User: The target is a Peptidase M15A C-terminal domain-containing protein from an Ignavibacteriales bacterium.

Target sequence: MLENLKNKLDYYKITNFTIDEITMGRIIPEQLLWNILPTIRVLQELRSKYDKPIFIESSYRSPSYNKLVKGKKKSLHLDFNAFDFTVKDKEDLTSLFLQLDIWDKEYHFQFLPKAGSMGIGFYENRFIHLDTRATLKRISPARW

Starting nanobody: EVQLVESGGGLVQAGGSLRLSCVASGITLRNRILAWYRQPPGNERDWVATILKGRTKYADSVKGRFTVSRDNAKNTLYLQMNSLEPEDTATYYCWDFWNKIWGQGTLVTVSS

Structure prediction before any mutation:
Amino acid sequence: MLENLKNKLDYYKITNFTIDEITMGRIIPEQLLWNILPTIRVLQELRSKYDKPIFIESSYRSPSYNKLVKGKKKSLHLDFNAFDFTVKDKEDLTSLFLQLDIWDKEYHFQFLPKAGSMGIGFYENRFIHLDTRATLKRISPARW
Amino acid sequence: EVQLVESGGGLVQAGGSLRLSCVASGITLRNRILAWYRQPPGNERDWVATILKGRTKYADSVKGRFTVSRDNAKNTLYLQMNSLEPEDTATYYCWDFWNKIWGQGTLVTVSS
């Protein structure tokens, strides 16, 4: 199961994130496994441009874990479509947020369904939430 | 060679306004992530505002009082500072995020 995900990561040349980083050691339901692919492709391009480490702090959340951490009921983390990520130099997060926002608005990622396919949340000096919610037919774009 | 040069700093009374400029050379400002930072005397450098293609974010401490803008024809980034307070006293720097280039700074002193 994870071997198939690993093969897809290799195919899309996801070189800066391991399977363990992407899953954070969680057991991913088989039907959700592919939902992360568009989102990791976006994150990989951001990582390549940034050329400094990006740390994934949250990815898949089971329904019970999502409730435990008081996550939203319709969180894209429940669908294995979202990352919360951060960087060492927290002040850089504003620039990374704006870059993602402009890329989404300008339809830079043509493998996504449309311009404005992403959910992006900005948590100043903490982390960024990133999802590709339009690939799951959720209302998009979303910003917070 | 890429350079950022700030200007427009000076002494101003509390409640006053100033407009800072950051003139870029060696790059065009269009499509660049640009930011203003400030360093109060004896303190660390603080983020103020960031702009990319007219999209902006502001630190809470300046929101509603400061406006960042860009004039692509003049290759210049601006920071309009209104309702200045003594706590805004700092050296102000512009920053090109992707090129990792700081300007030399311009001093703003707000007297009460």
């Amino acid at each position: 199961m994870l071997e198939n995900l690993k093969n897809k990561l290799d195919y899309y040349k996801i070189t800066n994130f391991t399977i363990d980083e992407i899953t954070m050691g969680r057991i991913i339901p088989e039907q959700l496994l592919w939902n992360i692919l568009p989102t990791i492709r976006v994150l990989q391009e951001l990582r390549s441009k940034y050329d400094k480490p990006i740390f994934i702090e949250s990815s898949y959340r089971s329904p019970s874990y999502n409730k435990l951490v008081k996550g939203k009921k319709k969180s894209l983390h429940l669908d294995f479509n979202a990352f919360d990520f951060t960087v060492k130099d927290k002040e850089d997060l504003t620039s990374l947020f704006l870059q993602l926002d402009i890329w989404d608005k300008e339809y830079h990622f043509q493998f996504l369904p449309k311009a404005g396919s992403m959910g992006i949340g900005f948590y100043e000096n903490r982390f960024i939430h990133l999802d590709t919610r339009a690939t799951l037919k959720r209302i998009s774009p979303a910003r917070w | 060679e890429v350079q950022l040069v700030e200007s427009g700093g000076g002494l101003v009374q509390a409640g006053g306004s100033l407009r800072l400029s950051c003139v870029a050379s060696g790059i065009t400002l269009r499509n660049r992530i640009l930011a203003w930072y400030r360093q109060p005397p004896g303190n660390e450098r603080d983020w103020v505002a960031t702009i990319l293609k007219g999209r902006t974010k502001y630190a809470d401490s300046v929101k509603g009082r400061f406006t960042v803008s860009r004039d692509n024809a003049k290759n210049t980034l601006y920071l309009q500072m209104n309702s200045l307070e003594p706590e805004d006293t700092a050296t102000y720097y512009c920053w090109d995020f992707w090129n990792k280039i700081w300007g030399q700074g311009t001093l703003v002193t707000v007297s009460s």

Model: Every structure and outcome here reflects how a prediction model sees the interface, and none comes from a laboratory measurement.

User: The first trial is F97L in the nanobody's CDR3, numbering sequentially along each chain. What does it do?

Model: The starting design has no reliable placement on the target, so its Phe97 has no assignable partners. With leucine, the design ranks lower. The placement stays uncertain, and contacts cannot explain the loss of rank.

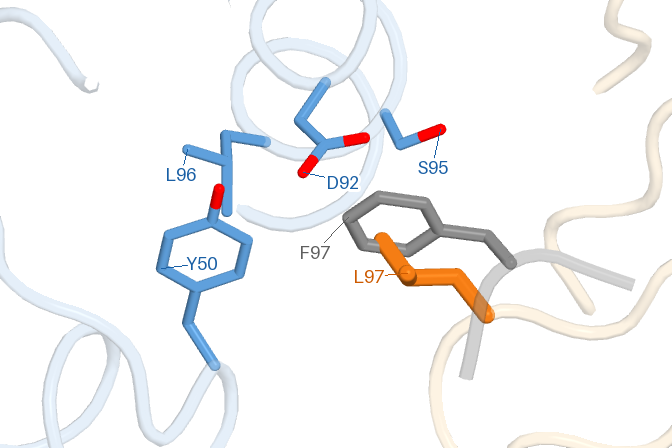
F97L with target Tyr50, Asp92, Ser95 and Leu96, showing the old side chain in gray, the new one in orange and the target's residues in blue. These views use one predicted model apiece and draw its polar contacts as dashes; only those that persist from model to model count as bonds in the text.

User: What about T50L+K53T+A59V, all in CDR2?

Model: Contacts for the nanobody's Thr50, Lys53 and Ala59 are likewise unknown. Predicted affinity decreases. The set adds hydrophobic bulk and removes a positive charge, but the binding mode remains unresolved and no single replacement can be blamed.

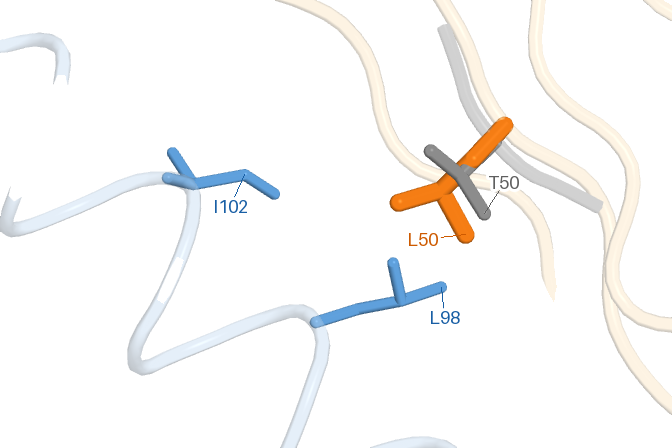
T50L near target Leu98 and Ile102, with the old binder overlaid on the new pose.

User: How does K53L+R55I+F97L fare?

Model: It replaces two basic CDR2 residues and the CDR3 ring, none with established partners, by aliphatic side chains. The variant ranks lower and still has no dependable position. Since F97L is unfavorable alone, this says little about the other two replacements.

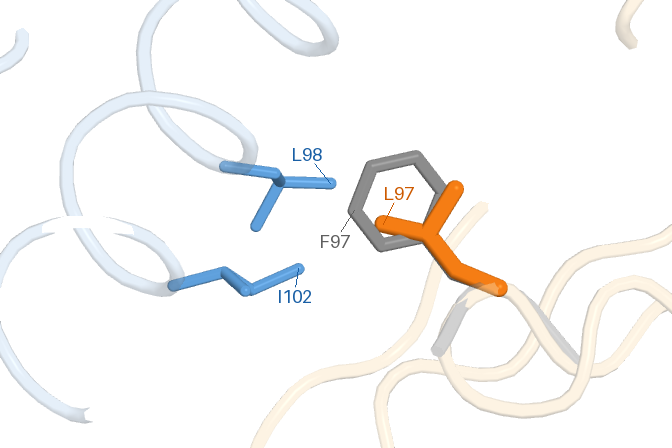
F97L with target Leu98 and Ile102, the old binder superposed on the new pose.

User: And R55Y by itself?

Model: What the nanobody's Arg55 touches is undetermined in this parent. Tyrosine is predicted to be damaging. Losing the charge or the flexibility of arginine may matter, though the docking is too uncertain to tell.

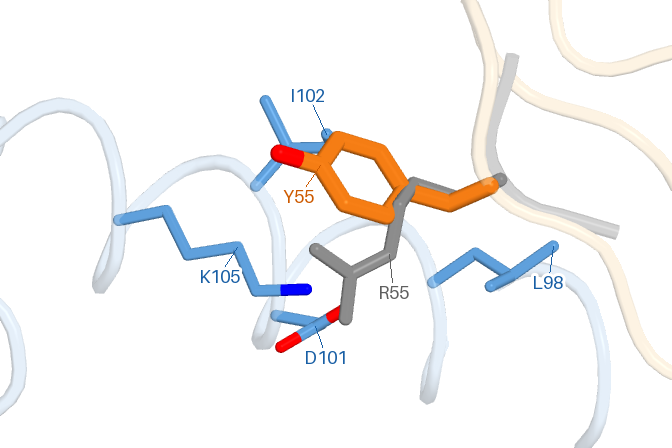
R55Y beside target Leu98, Asp101, Ile102 and Lys105.

User: What happens with R32A in CDR1?

Model: The parent is still the starting design, so its Arg32 has no known contacts. The variant ranks higher and becomes the parent. The nanobody now takes a defined position, with CDR2 and CDR3 against the target's helical surface. Ala32 itself makes no lasting contact, so the benefit is probably indirect: removing a long, charged side chain may let the loops settle or ease their approach.

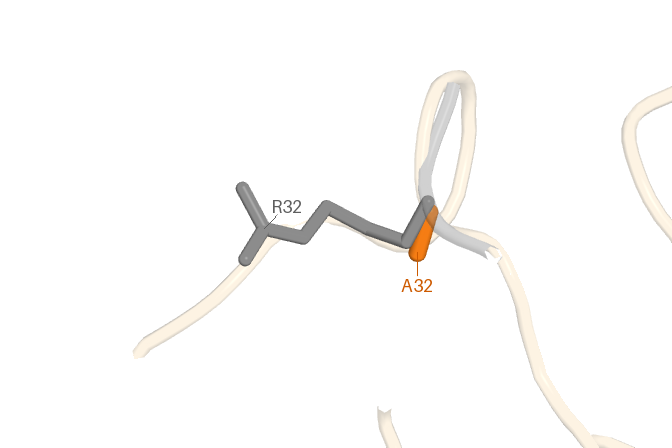
R32A, with no target residue near enough to be drawn.

User: What does L52H do in CDR2?

Model: The nanobody's Leu52 rests against target Leu98 and Ile102. With histidine, predicted affinity decreases sharply. The complex loses its defined arrangement, probably because a polar, flat ring is a poor partner for two aliphatic side chains on a helix face.

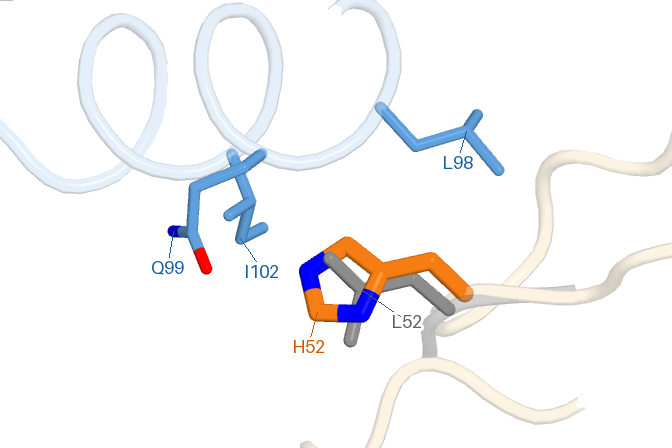
L52H with target Leu98, Gln99 and Ile102.

User: How about F97Y, which adds only a hydroxyl?

Model: In this parent, the nanobody's Phe97 nestles among target Tyr50, Asp92, Ser95 and Leu96. Tyrosine ranks far lower. No trustworthy placement remains, which suggests that the site lacks room for the hydroxyl or cannot repay the cost of taking it out of water.

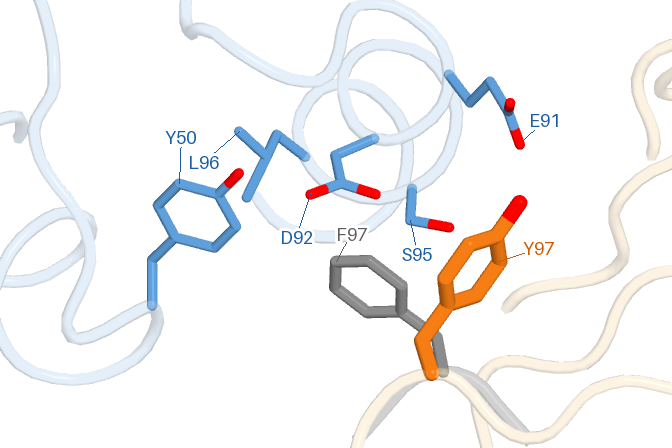
F97Y among target Tyr50, Glu91, Asp92, Ser95 and Leu96, with the variant overlaid on the parent's pose.

User: And F97H at the same position?

Model: This swaps the same ring, between target Tyr50, Asp92, Ser95 and Leu96, for a smaller, more polar one. It is predicted to be severely damaging, and the docking again becomes uncertain. Taken with leucine and tyrosine, the result suggests that neither hydrophobicity nor aromaticity is enough: the site seems to favor phenylalanine's particular shape and nonpolar surface.

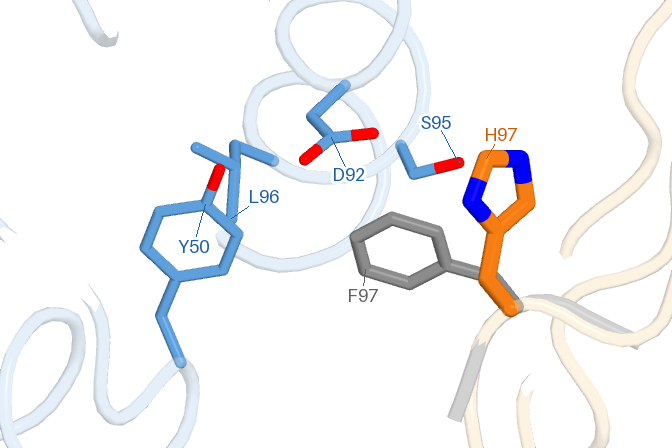
F97H among target Tyr50, Asp92, Ser95 and Leu96, with the variant overlaid on the parent's pose.

User: What comes of G54D in CDR2?

Model: The nanobody's Gly54 has no consistent contact with the target. Predicted affinity increases greatly, and this variant becomes the parent. Asp54 forms a salt bridge with target Lys105. Nearby, the nanobody's Leu52 gains contact with target Gln99 and its Lys53 with target Glu106, while its framework Trp47 loses contact with target Glu124. The new charge pair probably secures the loop along the helix, helping its neighbors reach their partners.

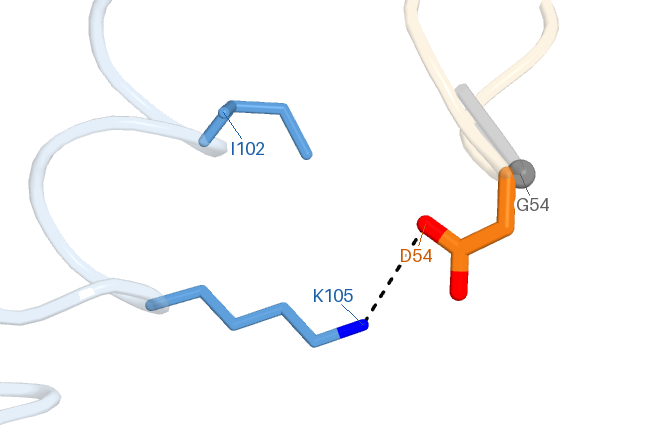
G54D beside target Ile102 and Lys105.

User: What about L29I in CDR1?

Model: The nanobody's Leu29 does not regularly touch the target. Isoleucine is predicted to be tolerated, ranking about level with the parent, which is kept. Ile29 has no persistent partner either, as fits a conservative change outside the interface. The nanobody's Lys57 loses its contact with target Leu98, at no evident cost.

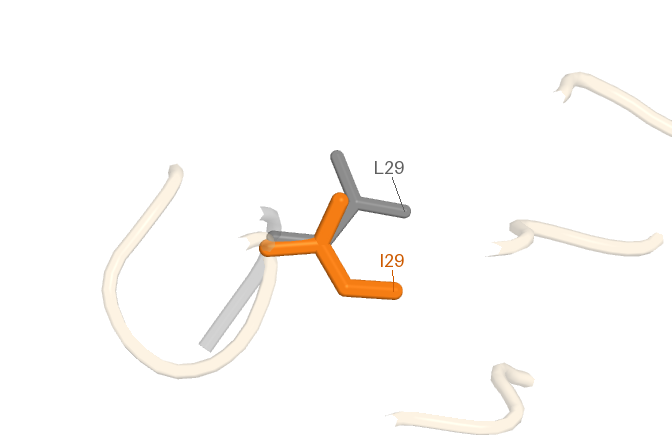
L29I, with no target residue within drawing range.

User: Does N99R in CDR3 change anything?

Model: The nanobody's Asn99 has no stable partner on the target. Predicted affinity is essentially unchanged, so the parent stays. Arg99 finds no partner either, and its extra length and charge probably just meet solvent.

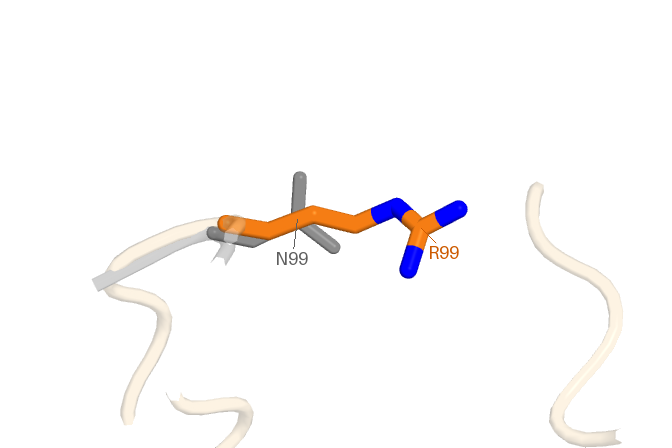
N99R, with no target residue close enough to show.

User: How does I33H+D54E+F97N compare with the parent?

Model: The nanobody's Ile33 lies against target Ser95, its Asp54 pairs with target Lys105, and its Phe97 contacts target Tyr50, Asp92 and Ser95. The combination ranks far lower. Its position on the target is no longer clear. Asparagine in place of the ring is a likely contributor, given the other results at position 97, but histidine and the longer acid are not tested separately.

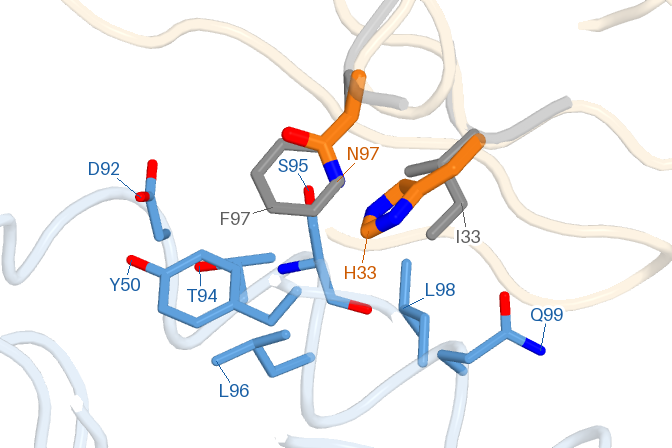
F97N and I33H with target Tyr50, Asp92, Thr94, Ser95, Leu96, Leu98 and Gln99, the variant overlaid on the parent's pose.

User: And R30E+I33V+K100R?

Model: In CDR1, Arg30 makes no sustained contact and Ile33 touches target Ser95. In CDR3, Lys100 sits near the similarly charged target Lys52. The set is predicted to be advantageous and is carried forward as the parent. Glu30 remains without a partner, Val33 keeps the contact with target Ser95, and Arg100 adds a hydrogen bond to the backbone of target Tyr50, though it is still close to target Lys52. That bond, which suits arginine's reach and multiple donors, is a plausible source of the gain, but the three replacements share the credit.

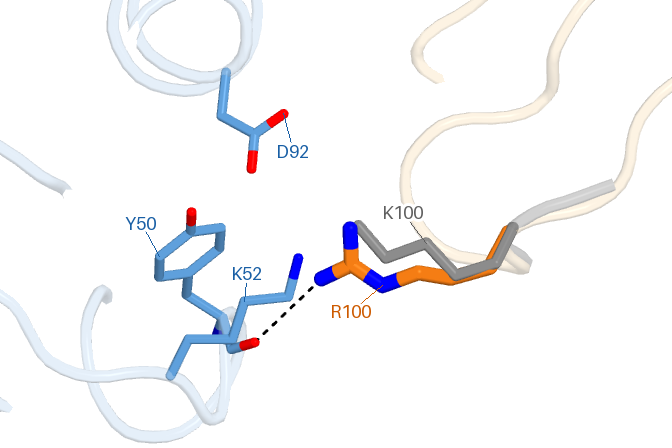
K100R with target Tyr50, Lys52 and Asp92.

User: What is predicted for L52I+R55W+K57R in CDR2?

Model: The nanobody's Leu52 contacts target Leu98, Gln99 and Ile102. Its Arg55 lies along target Asp101 and Ile102, forming a salt bridge with Asp101 despite the nearby positive charge of target Lys105. Its Lys57 runs against target Thr94, Phe97, Leu98 and Phe122. Predicted affinity decreases steeply, and the model can no longer place the nanobody with confidence. Tryptophan cannot keep the salt bridge, while isoleucine's different branching and arginine's broader tip may disturb the packing. Any of these could contribute.

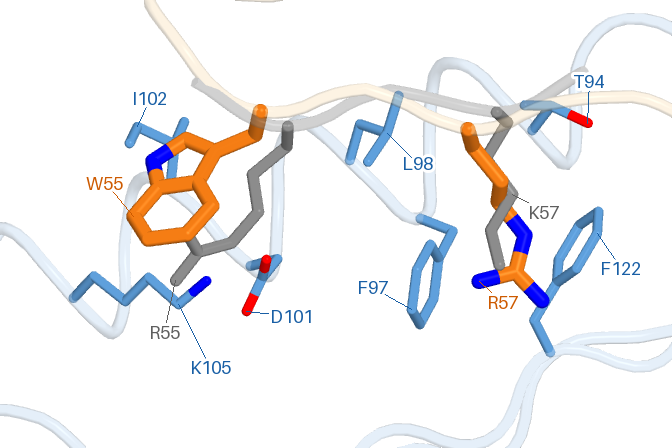
K57R and R55W with target Thr94, Phe97, Leu98, Asp101, Ile102, Lys105 and Phe122.

User: What about L52I+R55I+F97H?

Model: The nanobody's Leu52 and Arg55 hold the same contacts around target Leu98, Asp101 and Ile102, and its Phe97 meets target Tyr50, Asp92, Ser95 and Leu96. This variant ranks far below the parent and has no well-defined binding mode. F97H alone is very damaging in an earlier parent and could account for that. Losing the salt bridge to target Asp101 may add to it, and the effect of L52I remains unknown.

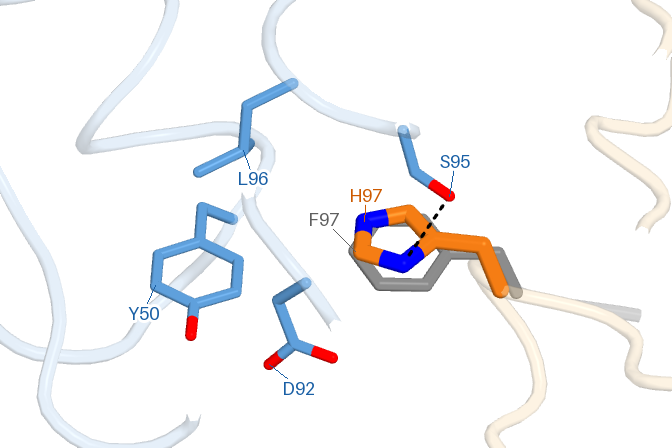
F97H with target Tyr50, Asp92, Ser95 and Leu96.

User: Which design is best overall?

Model: The one carrying R30E+R32A+I33V+G54D+K100R. It ranks far higher than the start and has a confidently predicted interface.

Final nanobody: EVQLVESGGGLVQAGGSLRLSCVASGITLENAVLAWYRQPPGNERDWVATILKDRTKYADSVKGRFTVSRDNAKNTLYLQMNSLEPEDTATYYCWDFWNRIWGQGTLVTVSS

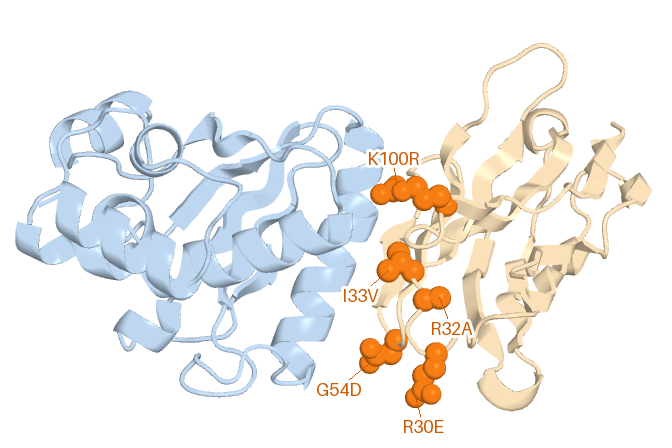
The whole final complex, with the target in pale blue, the binder in pale orange and the side chains that differ from the start as orange spheres.

User: What does this target want from a binder?

Model: The predictions favor nonpolar packing on its helices, bordered by matched charges. In CDR3, they favor phenylalanine at 97, against target Tyr50, Asp92, Ser95 and Leu96. Beside it, the nanobody's Trp98, never varied here, contacts target Lys49, Tyr50, Leu96 and Gln99 and hydrogen bonds to Gln99. Arginine at 100 offers a donor to the target's Tyr50 backbone, although its benefit is not isolated.

In CDR2, they favor leucine at 52 over target Leu98 and Ile102, and aspartate at 54 opposite target Lys105. The best design also pairs its Lys53 with target Glu106 and its Arg55 with target Asp101, while its Lys57 lies against the largely nonpolar patch around target Phe97 and Phe122.

Away from direct contact, alanine is preferred to arginine at nanobody position 32, and the replacements tried at 29 and 99 make little difference. The predictions argue most clearly against polar rings at nanobody positions 52 and 97. Every variant that gives up Arg55 also ranks lower, so they favor keeping it.